A binder to this site on a polymorphic toxin type 24 domain-containing protein from Gammaproteobacteria has two kinds of surface to satisfy. Valines and tyrosines on the target's strands offer nonpolar contact, while the nearby C-terminal segment places acidic residues, which are costly to strip of water, directly before an isoleucine and a proline.

Target sequence: MCPLFLDGGPANGVLYRSDNKGNVTSYAVYDSTGMIIKRVDVSGASHANIPTPHVIEYGRNILPDGSVRVQSPSTKLAPRPANSDEIP

Starting nanobody (VHH): EVQLLESGGGEVQPGGSLRLSCAASGFTFVLYSMSWYRQAPGKQREWVSIINVGGNTEYAESVKGRFTISRDNAKNTLYLQMSSLRAEDTAVYYCARALKPFGSVYRAEFAYWGQGTLVTVKP

Predicted complex (target, then binder):
Amino acid sequence: MCPLFLDGGPANGVLYRSDNKGNVTSYAVYDSTGMIIKRVDVSGASHANIPTPHVIEYGRNILPDGSVRVQSPSTKLAPRPANSDEIP
Amino acid sequence: EVQLLESGGGEVQPGGSLRLSCAASGFTFVLYSMSWYRQAPGKQREWVSIINVGGNTEYAESVKGRFTISRDNAKNTLYLQMSSLRAEDTAVYYCARALKPFGSVYRAEFAYWGQGTLVTVKP
């Protein structure tokens, strides 16, 4: 089970996963409320035919009662190739 | 664009304390190891301390036990708490960001620098 939470992450923080050599394989960046902003998959399988390294950016849904949640399990934004400043 | 703005320098008596700050903008602060360097007049710039993404720290031997590096990811700010200051600590202090995201305290290369803040420890 991947511990890169969509919500309840470290506020203004980052969580990451590493291989057995200590190389970062994926990470998630969180906003001030602990909701995910983006996940970067540095290595591993393609997502929607976009090979790693790629970025999944997450949006927000504003519910009728005014509450805000991450778009999950709803549609994610399409992934994009990672920029060089996003690759460890 | 990457910006690093140091502050908190000044004059202090030997044995005194100062806290330096480095306000960062133009990049995702939490992803980068951050470091302090210093340059005394007529000398080469020397490394002082580093804090990595995970919060691990290292210090130059000359400052161990006297200086504490820290970061506040909510404020995008790097700090250096300096205590028991000595005349040899007189220098311009620079904040620096690592070249690439992540990285260990042992292997980071630094590419982006602030303007520096002057610390003078009186004789």

Structures and outcomes alike come from computational prediction, and none has been measured. Residues are numbered sequentially along each chain, without an antibody scheme. Each variant is made from, and compared with, the best design so far, called the parent.

## Variant 1: P101N

P101N replaces a CDR3 proline that rests against target Asp85, Glu86, Ile87 and Pro88. The variant ranks far lower. No reliable complex is predicted, possibly because asparagine supplies neither the ring's nonpolar surface nor its backbone constraint.

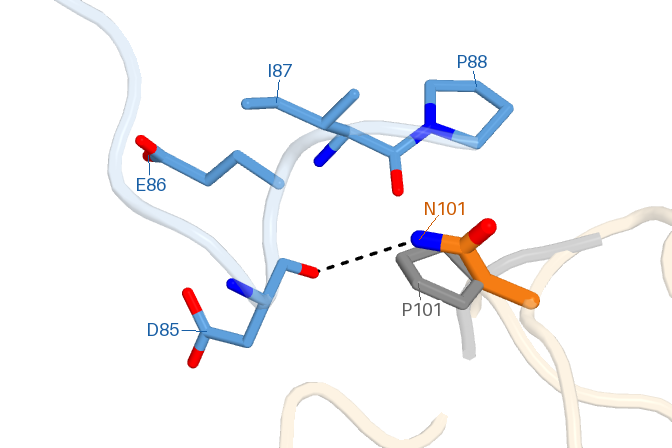
P101N, with the old side chain gray, the new one orange, and target Asp85 to Pro88 blue. Each close-up shows one of several predicted models, with close polar atoms joined by dashes; the text counts only contacts that most of the models share.

## Variant 2: V30Q, V53F, P101V

V30Q alters a CDR1 contact with target Gly13 and Val14, V53F a CDR2 residue that grazes Val14, and P101V the proline against the target's C-terminus. Predicted binding is greatly reduced. The binder's placement becomes uncertain, and the three effects cannot be separated.

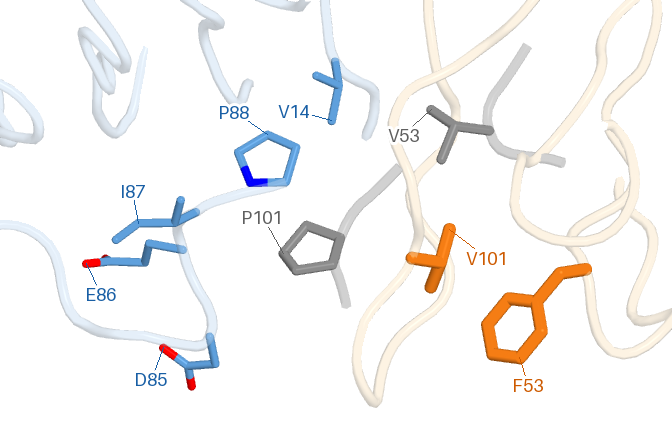
P101V and V53F with target Val14 and Asp85 to Pro88.

## Variant 3: V30H

V30H changes only the valine lying against target Gly13 and Val14. It underperforms badly in silico. No dependable pose emerges; a larger, more polar ring may fit poorly so near the target backbone.

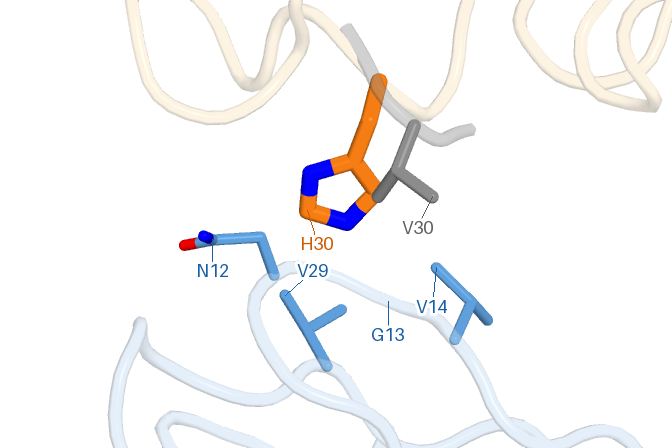
V30H with target Asn12, Gly13, Val14 and Val29.

## Variant 4: Y32F

In CDR1, Tyr32 hydrogen-bonds to the backbone of target Asp85, and Y32F removes its hydroxyl. The variant ranks higher and becomes the parent. Phe32 now lies against Asp85, which also gains a salt bridge to binder Arg97. Ring packing and charge pairing together seem to outweigh the lost bond.

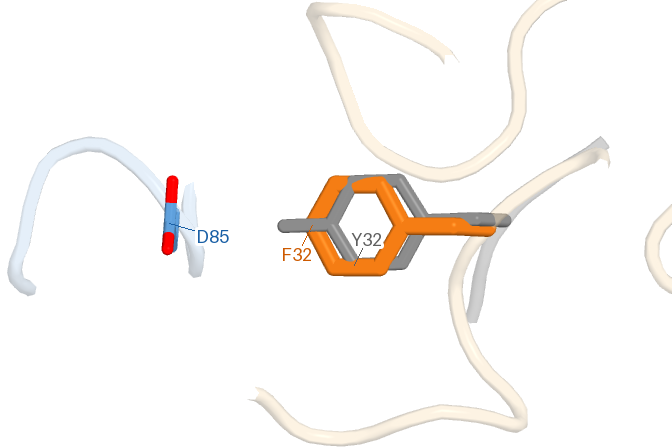
Y32F beside target Asp85.

## Variant 5: L31F

L31F enlarges the CDR1 leucine nestled among target Val14, Tyr27 and Val29. Predicted binding is sharply reduced. The complex is no longer modelled with confidence, suggesting that this nonpolar patch cannot accommodate a rigid aromatic ring here.

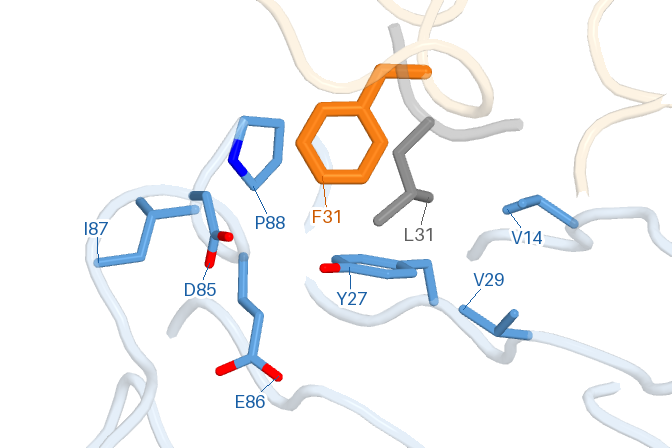
L31F with target Val14, Tyr27, Val29 and Asp85 to Pro88.

## Variant 6: P101N

P101N recurs, now alongside binder Phe32, replacing the proline that contacts target Asp85 through Pro88. It ranks far below the parent. Again no pose is reliable, so Phe32 apparently does not compensate for losing the proline.

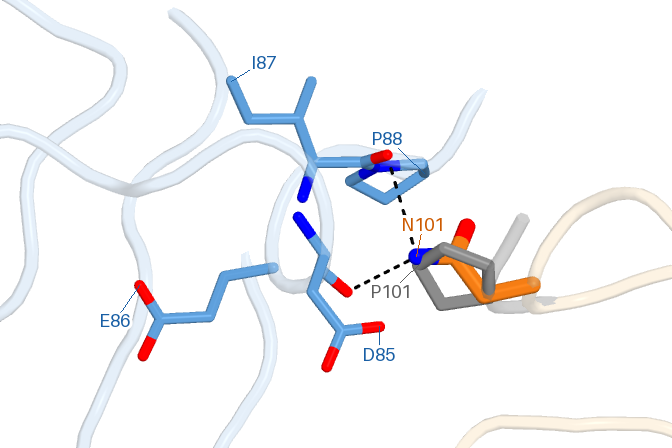
P101N with target Asp85 to Pro88.

## Variant 7: F32Y, P101R, F102Y

F32Y restores the hydroxyl near target Asp85, and P101R replaces the proline against the target's C-terminus. F102Y alters the CDR3 ring touching target Val14, Tyr16, Val24, Tyr27 and Pro88. The combination strongly underperforms in silico. It gives no trustworthy complex despite the positive charge introduced near the target's acids, and no one replacement can be blamed.

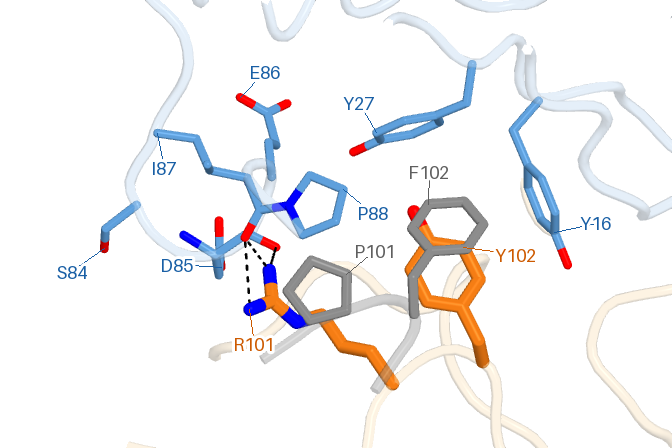
F102Y and P101R with target Tyr16, Tyr27 and Ser84 to Pro88.

## Variant 8: V30I

V30I adds one carbon to a valine that, in this parent, contacts target Gly13. Predicted binding is reduced. Isoleucine reaches target Asn12, Gly13 and Val29, so its broader contact does not explain the result; the position may simply favor a smaller side chain.

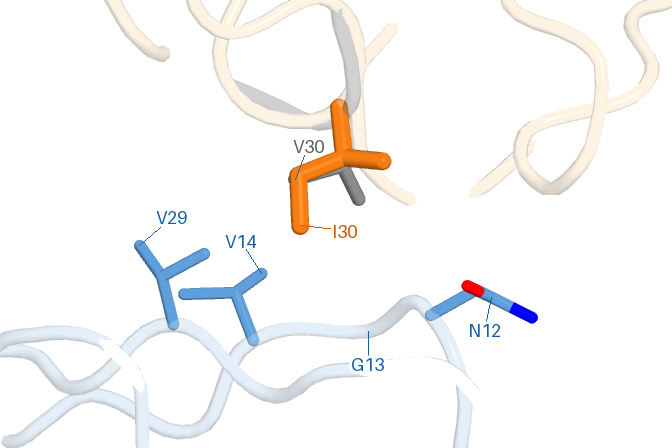
V30I with target Asn12, Gly13, Val14 and Val29.

## Variant 9: F32L

F32L exchanges the ring resting on target Asp85 for a branched aliphatic group. This variant ranks lower. Leucine keeps no consistent contact with the target, probably because it lacks the ring's reach and flat face.

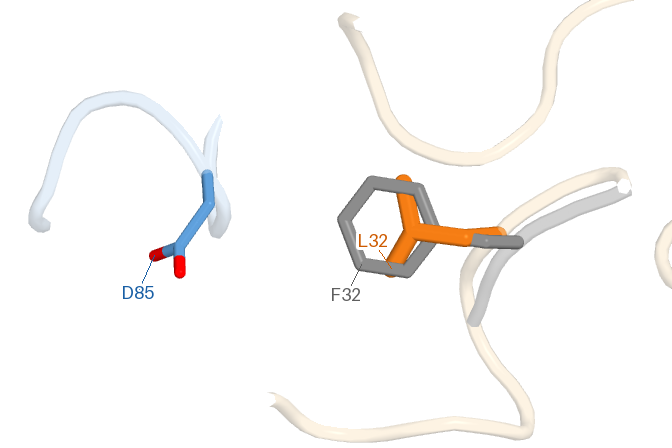
F32L beside target Asp85.

## Variant 10: K100R, Y106K, E109K

Within CDR3, K100R replaces a lysine that only brushes target Pro88, while Y106K and E109K alter residues without stable target contact. Predicted binding is improved, and all three replacements are carried forward. Arg100 lies against Pro88 and hydrogen-bonds to its backbone, whereas neither new lysine engages the target. Arginine is a plausible contributor, but added positive charge may also suit this acidic site, and the variant does not distinguish them.

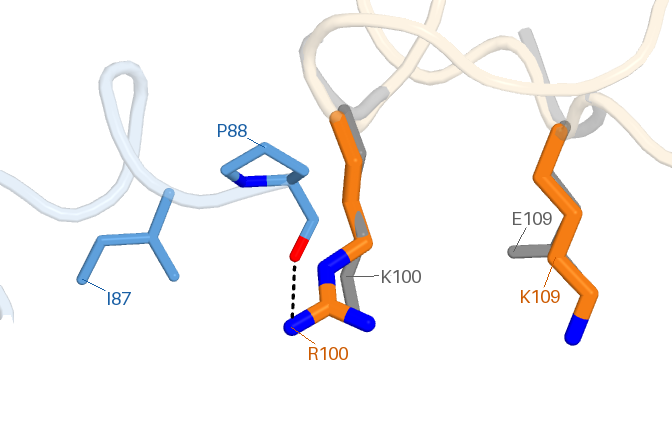
K100R and E109K with target Ile87 and Pro88.

## Variant 11: R100Y

R100Y replaces the arginine that touches and hydrogen-bonds to target Pro88. The variant ranks much lower. Tyrosine merely skims target Ile87, suggesting that a flexible, positive side chain suits the end of the target chain better than a neutral ring.

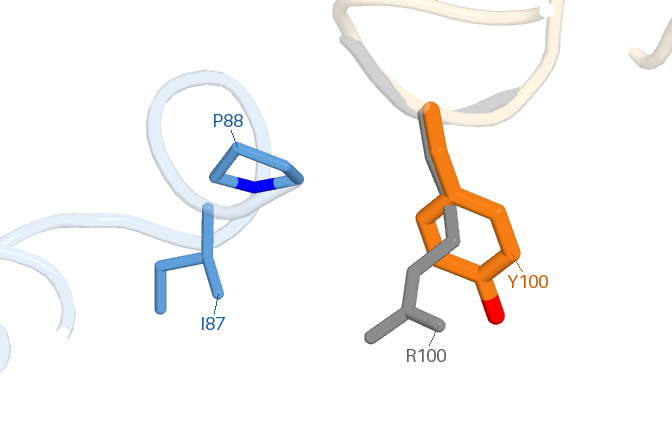
R100Y with target Ile87 and Pro88.

## Variant 12: V30Q, L31I, R100G

V30Q and L31I alter the CDR1 pair covering target Gly13, Val14, Tyr27 and Val29, while R100G removes the side chain at target Pro88. Predicted binding is markedly reduced. Gln30 shifts to target Val29, Ile31 retains only Val14 and Tyr27, and Gly100 has no lasting contact. Binder Asn73 gains packing and a backbone hydrogen bond at target Asn12, apparently too little to offset these losses.

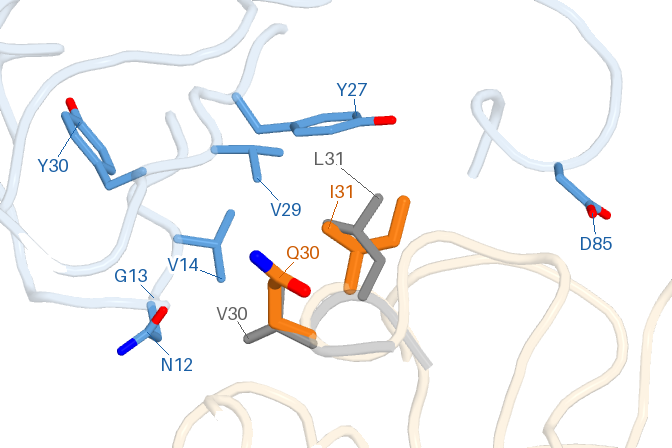
L31I and V30Q with target residues including Asn12, Gly13, Val14, Tyr27 and Val29.

## Variant 13: F102W

F102W enlarges the ring seated among target Val14, Tyr16, Val24, Tyr27 and Pro88. It underperforms in silico by a wide margin. Tryptophan touches the same residues, but binder Thr28 loses its packing against target Val29, as does binder Arg100 against target Pro88. The bulkier ring may displace the surrounding interface.

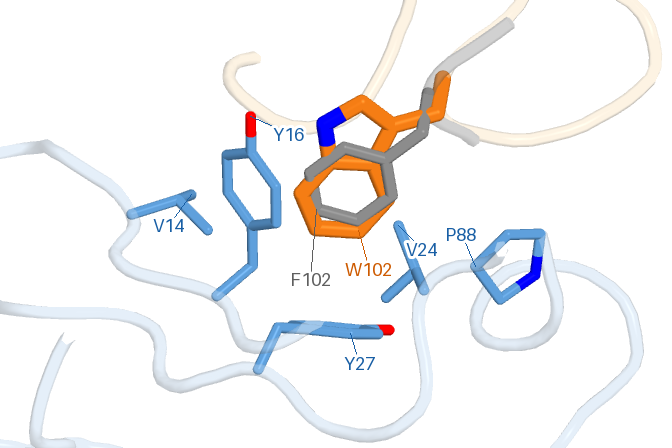
F102W with target Val14, Tyr16, Val24, Tyr27 and Pro88.

## Variant 14: R100K, P101N, K106R

R100K and P101N alter neighboring contacts with the target's C-terminal segment, and K106R changes a residue with no regular partner. The variant ranks far lower. Its pose is unresolved, as with P101N alone, although the other replacements may contribute.

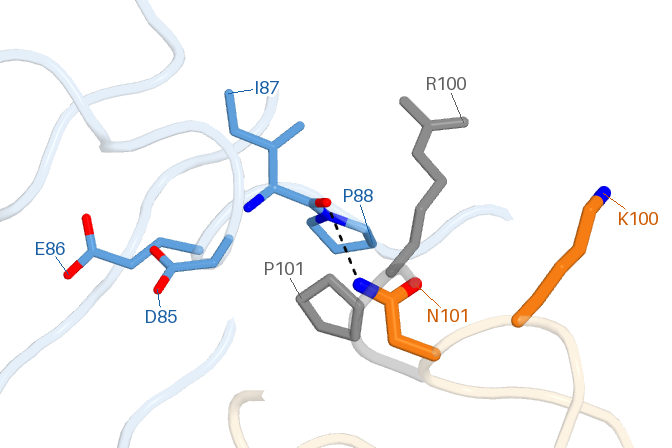
P101N and R100K with target Asp85 to Pro88.

## Variant 15: G103Q

G103Q adds a side chain at a CDR3 position without persistent target contact. It outperforms the parent in silico and takes its place. Gln103 also makes no stable contact, so the interface offers no direct explanation. Replacing glycine might restrain the loop beside binder Phe102.

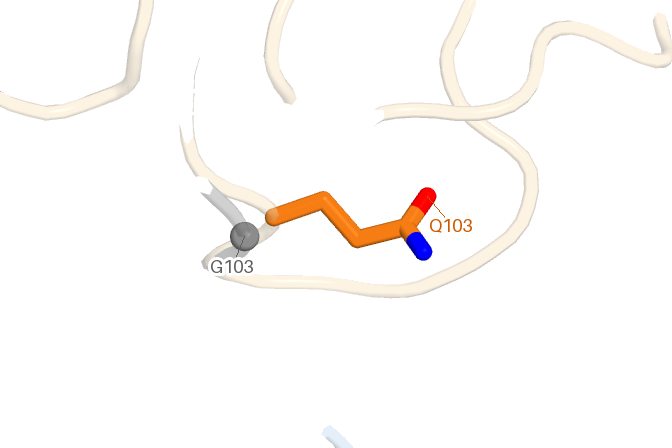
G103Q, with no target residue near enough to draw.

## Variant 16: L99D

L99D puts an acid in place of a CDR3 leucine that has no consistent target partner. Predicted binding is essentially unchanged, and the parent is retained. Aspartate likewise stays out of the interface, which may explain the tolerance.

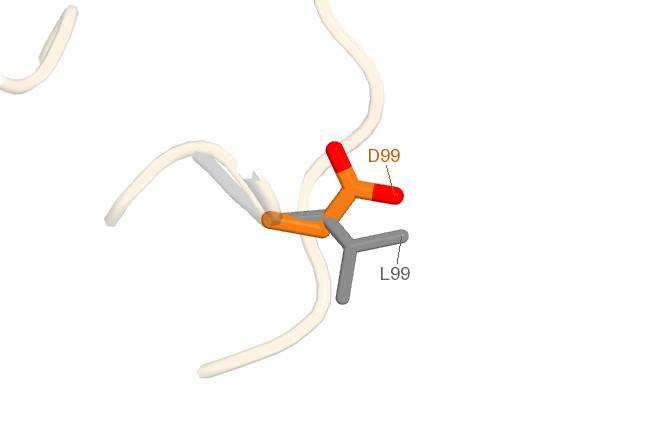
L99D, with no target residue within drawing range.

## Variant 17: R100Q

R100Q neutralizes an arginine that, in this parent, rests on target Pro88 without the earlier hydrogen bond. The variant ranks lower. Glutamine preserves the packing, which suggests that arginine's charge or length matters as well.

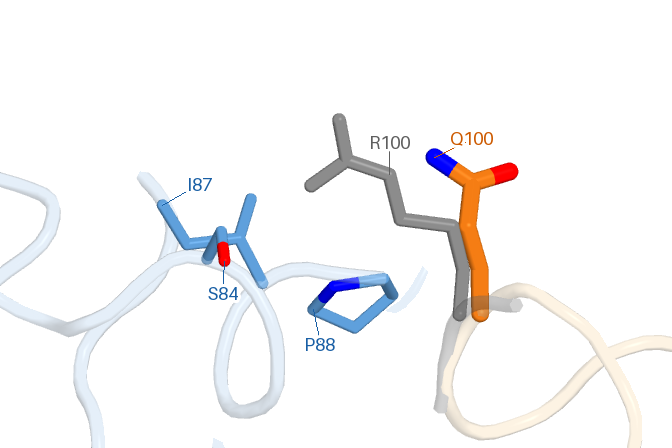
R100Q with target Ser84, Ile87 and Pro88.

## What the predictions favor

The best design is variant 15, which carries Y32F, K100R, G103Q, Y106K and E109K. It ranks far higher than the starting nanobody, and its interface is predicted with confidence.

Final sequence: EVQLLESGGGEVQPGGSLRLSCAASGFTFVLFSMSWYRQAPGKQREWVSIINVGGNTEYAESVKGRFTISRDNAKNTLYLQMSSLRAEDTAVYYCARALRPFQSVKRAKFAYWGQGTLVTVKP

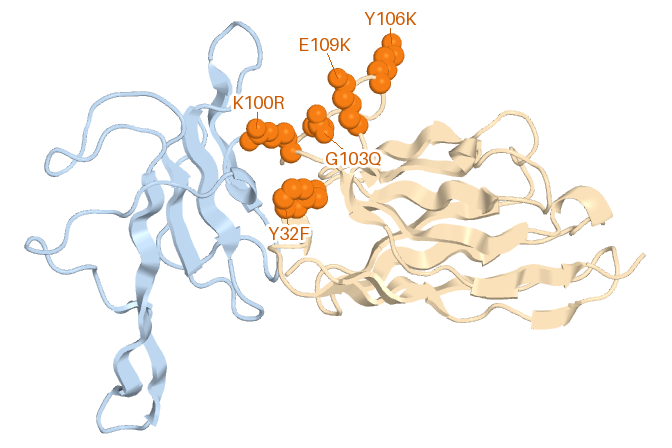
The final complex, with the target pale blue, the binder pale orange, and side chains that differ from the start as orange spheres.

The predictions favor a closely fitted, largely nonpolar interface built from CDR1 and CDR3. In CDR1, they prefer a small valine at position 30 against target Gly13 and Val14, leucine at 31 among target Val14, Tyr27 and Val29, and phenylalanine at 32 against target Asp85. Binder Thr28, which is never varied, touches target Val29 and hydrogen-bonds to target Lys38.

In CDR3, they favor arginine at 100 beside target Pro88, proline at 101 along the target's C-terminal segment, and phenylalanine at 102 bridging the target's strands and Pro88. Away from direct contact, glutamine is preferred to glycine at 103, and position 99 tolerates an acid.

The changes to avoid are added bulk at binder positions 30, 31 and 102, loss of the ring at 32, neutral residues at 100, and replacement of Pro101. In these models, fit appears to matter more than touching additional target residues.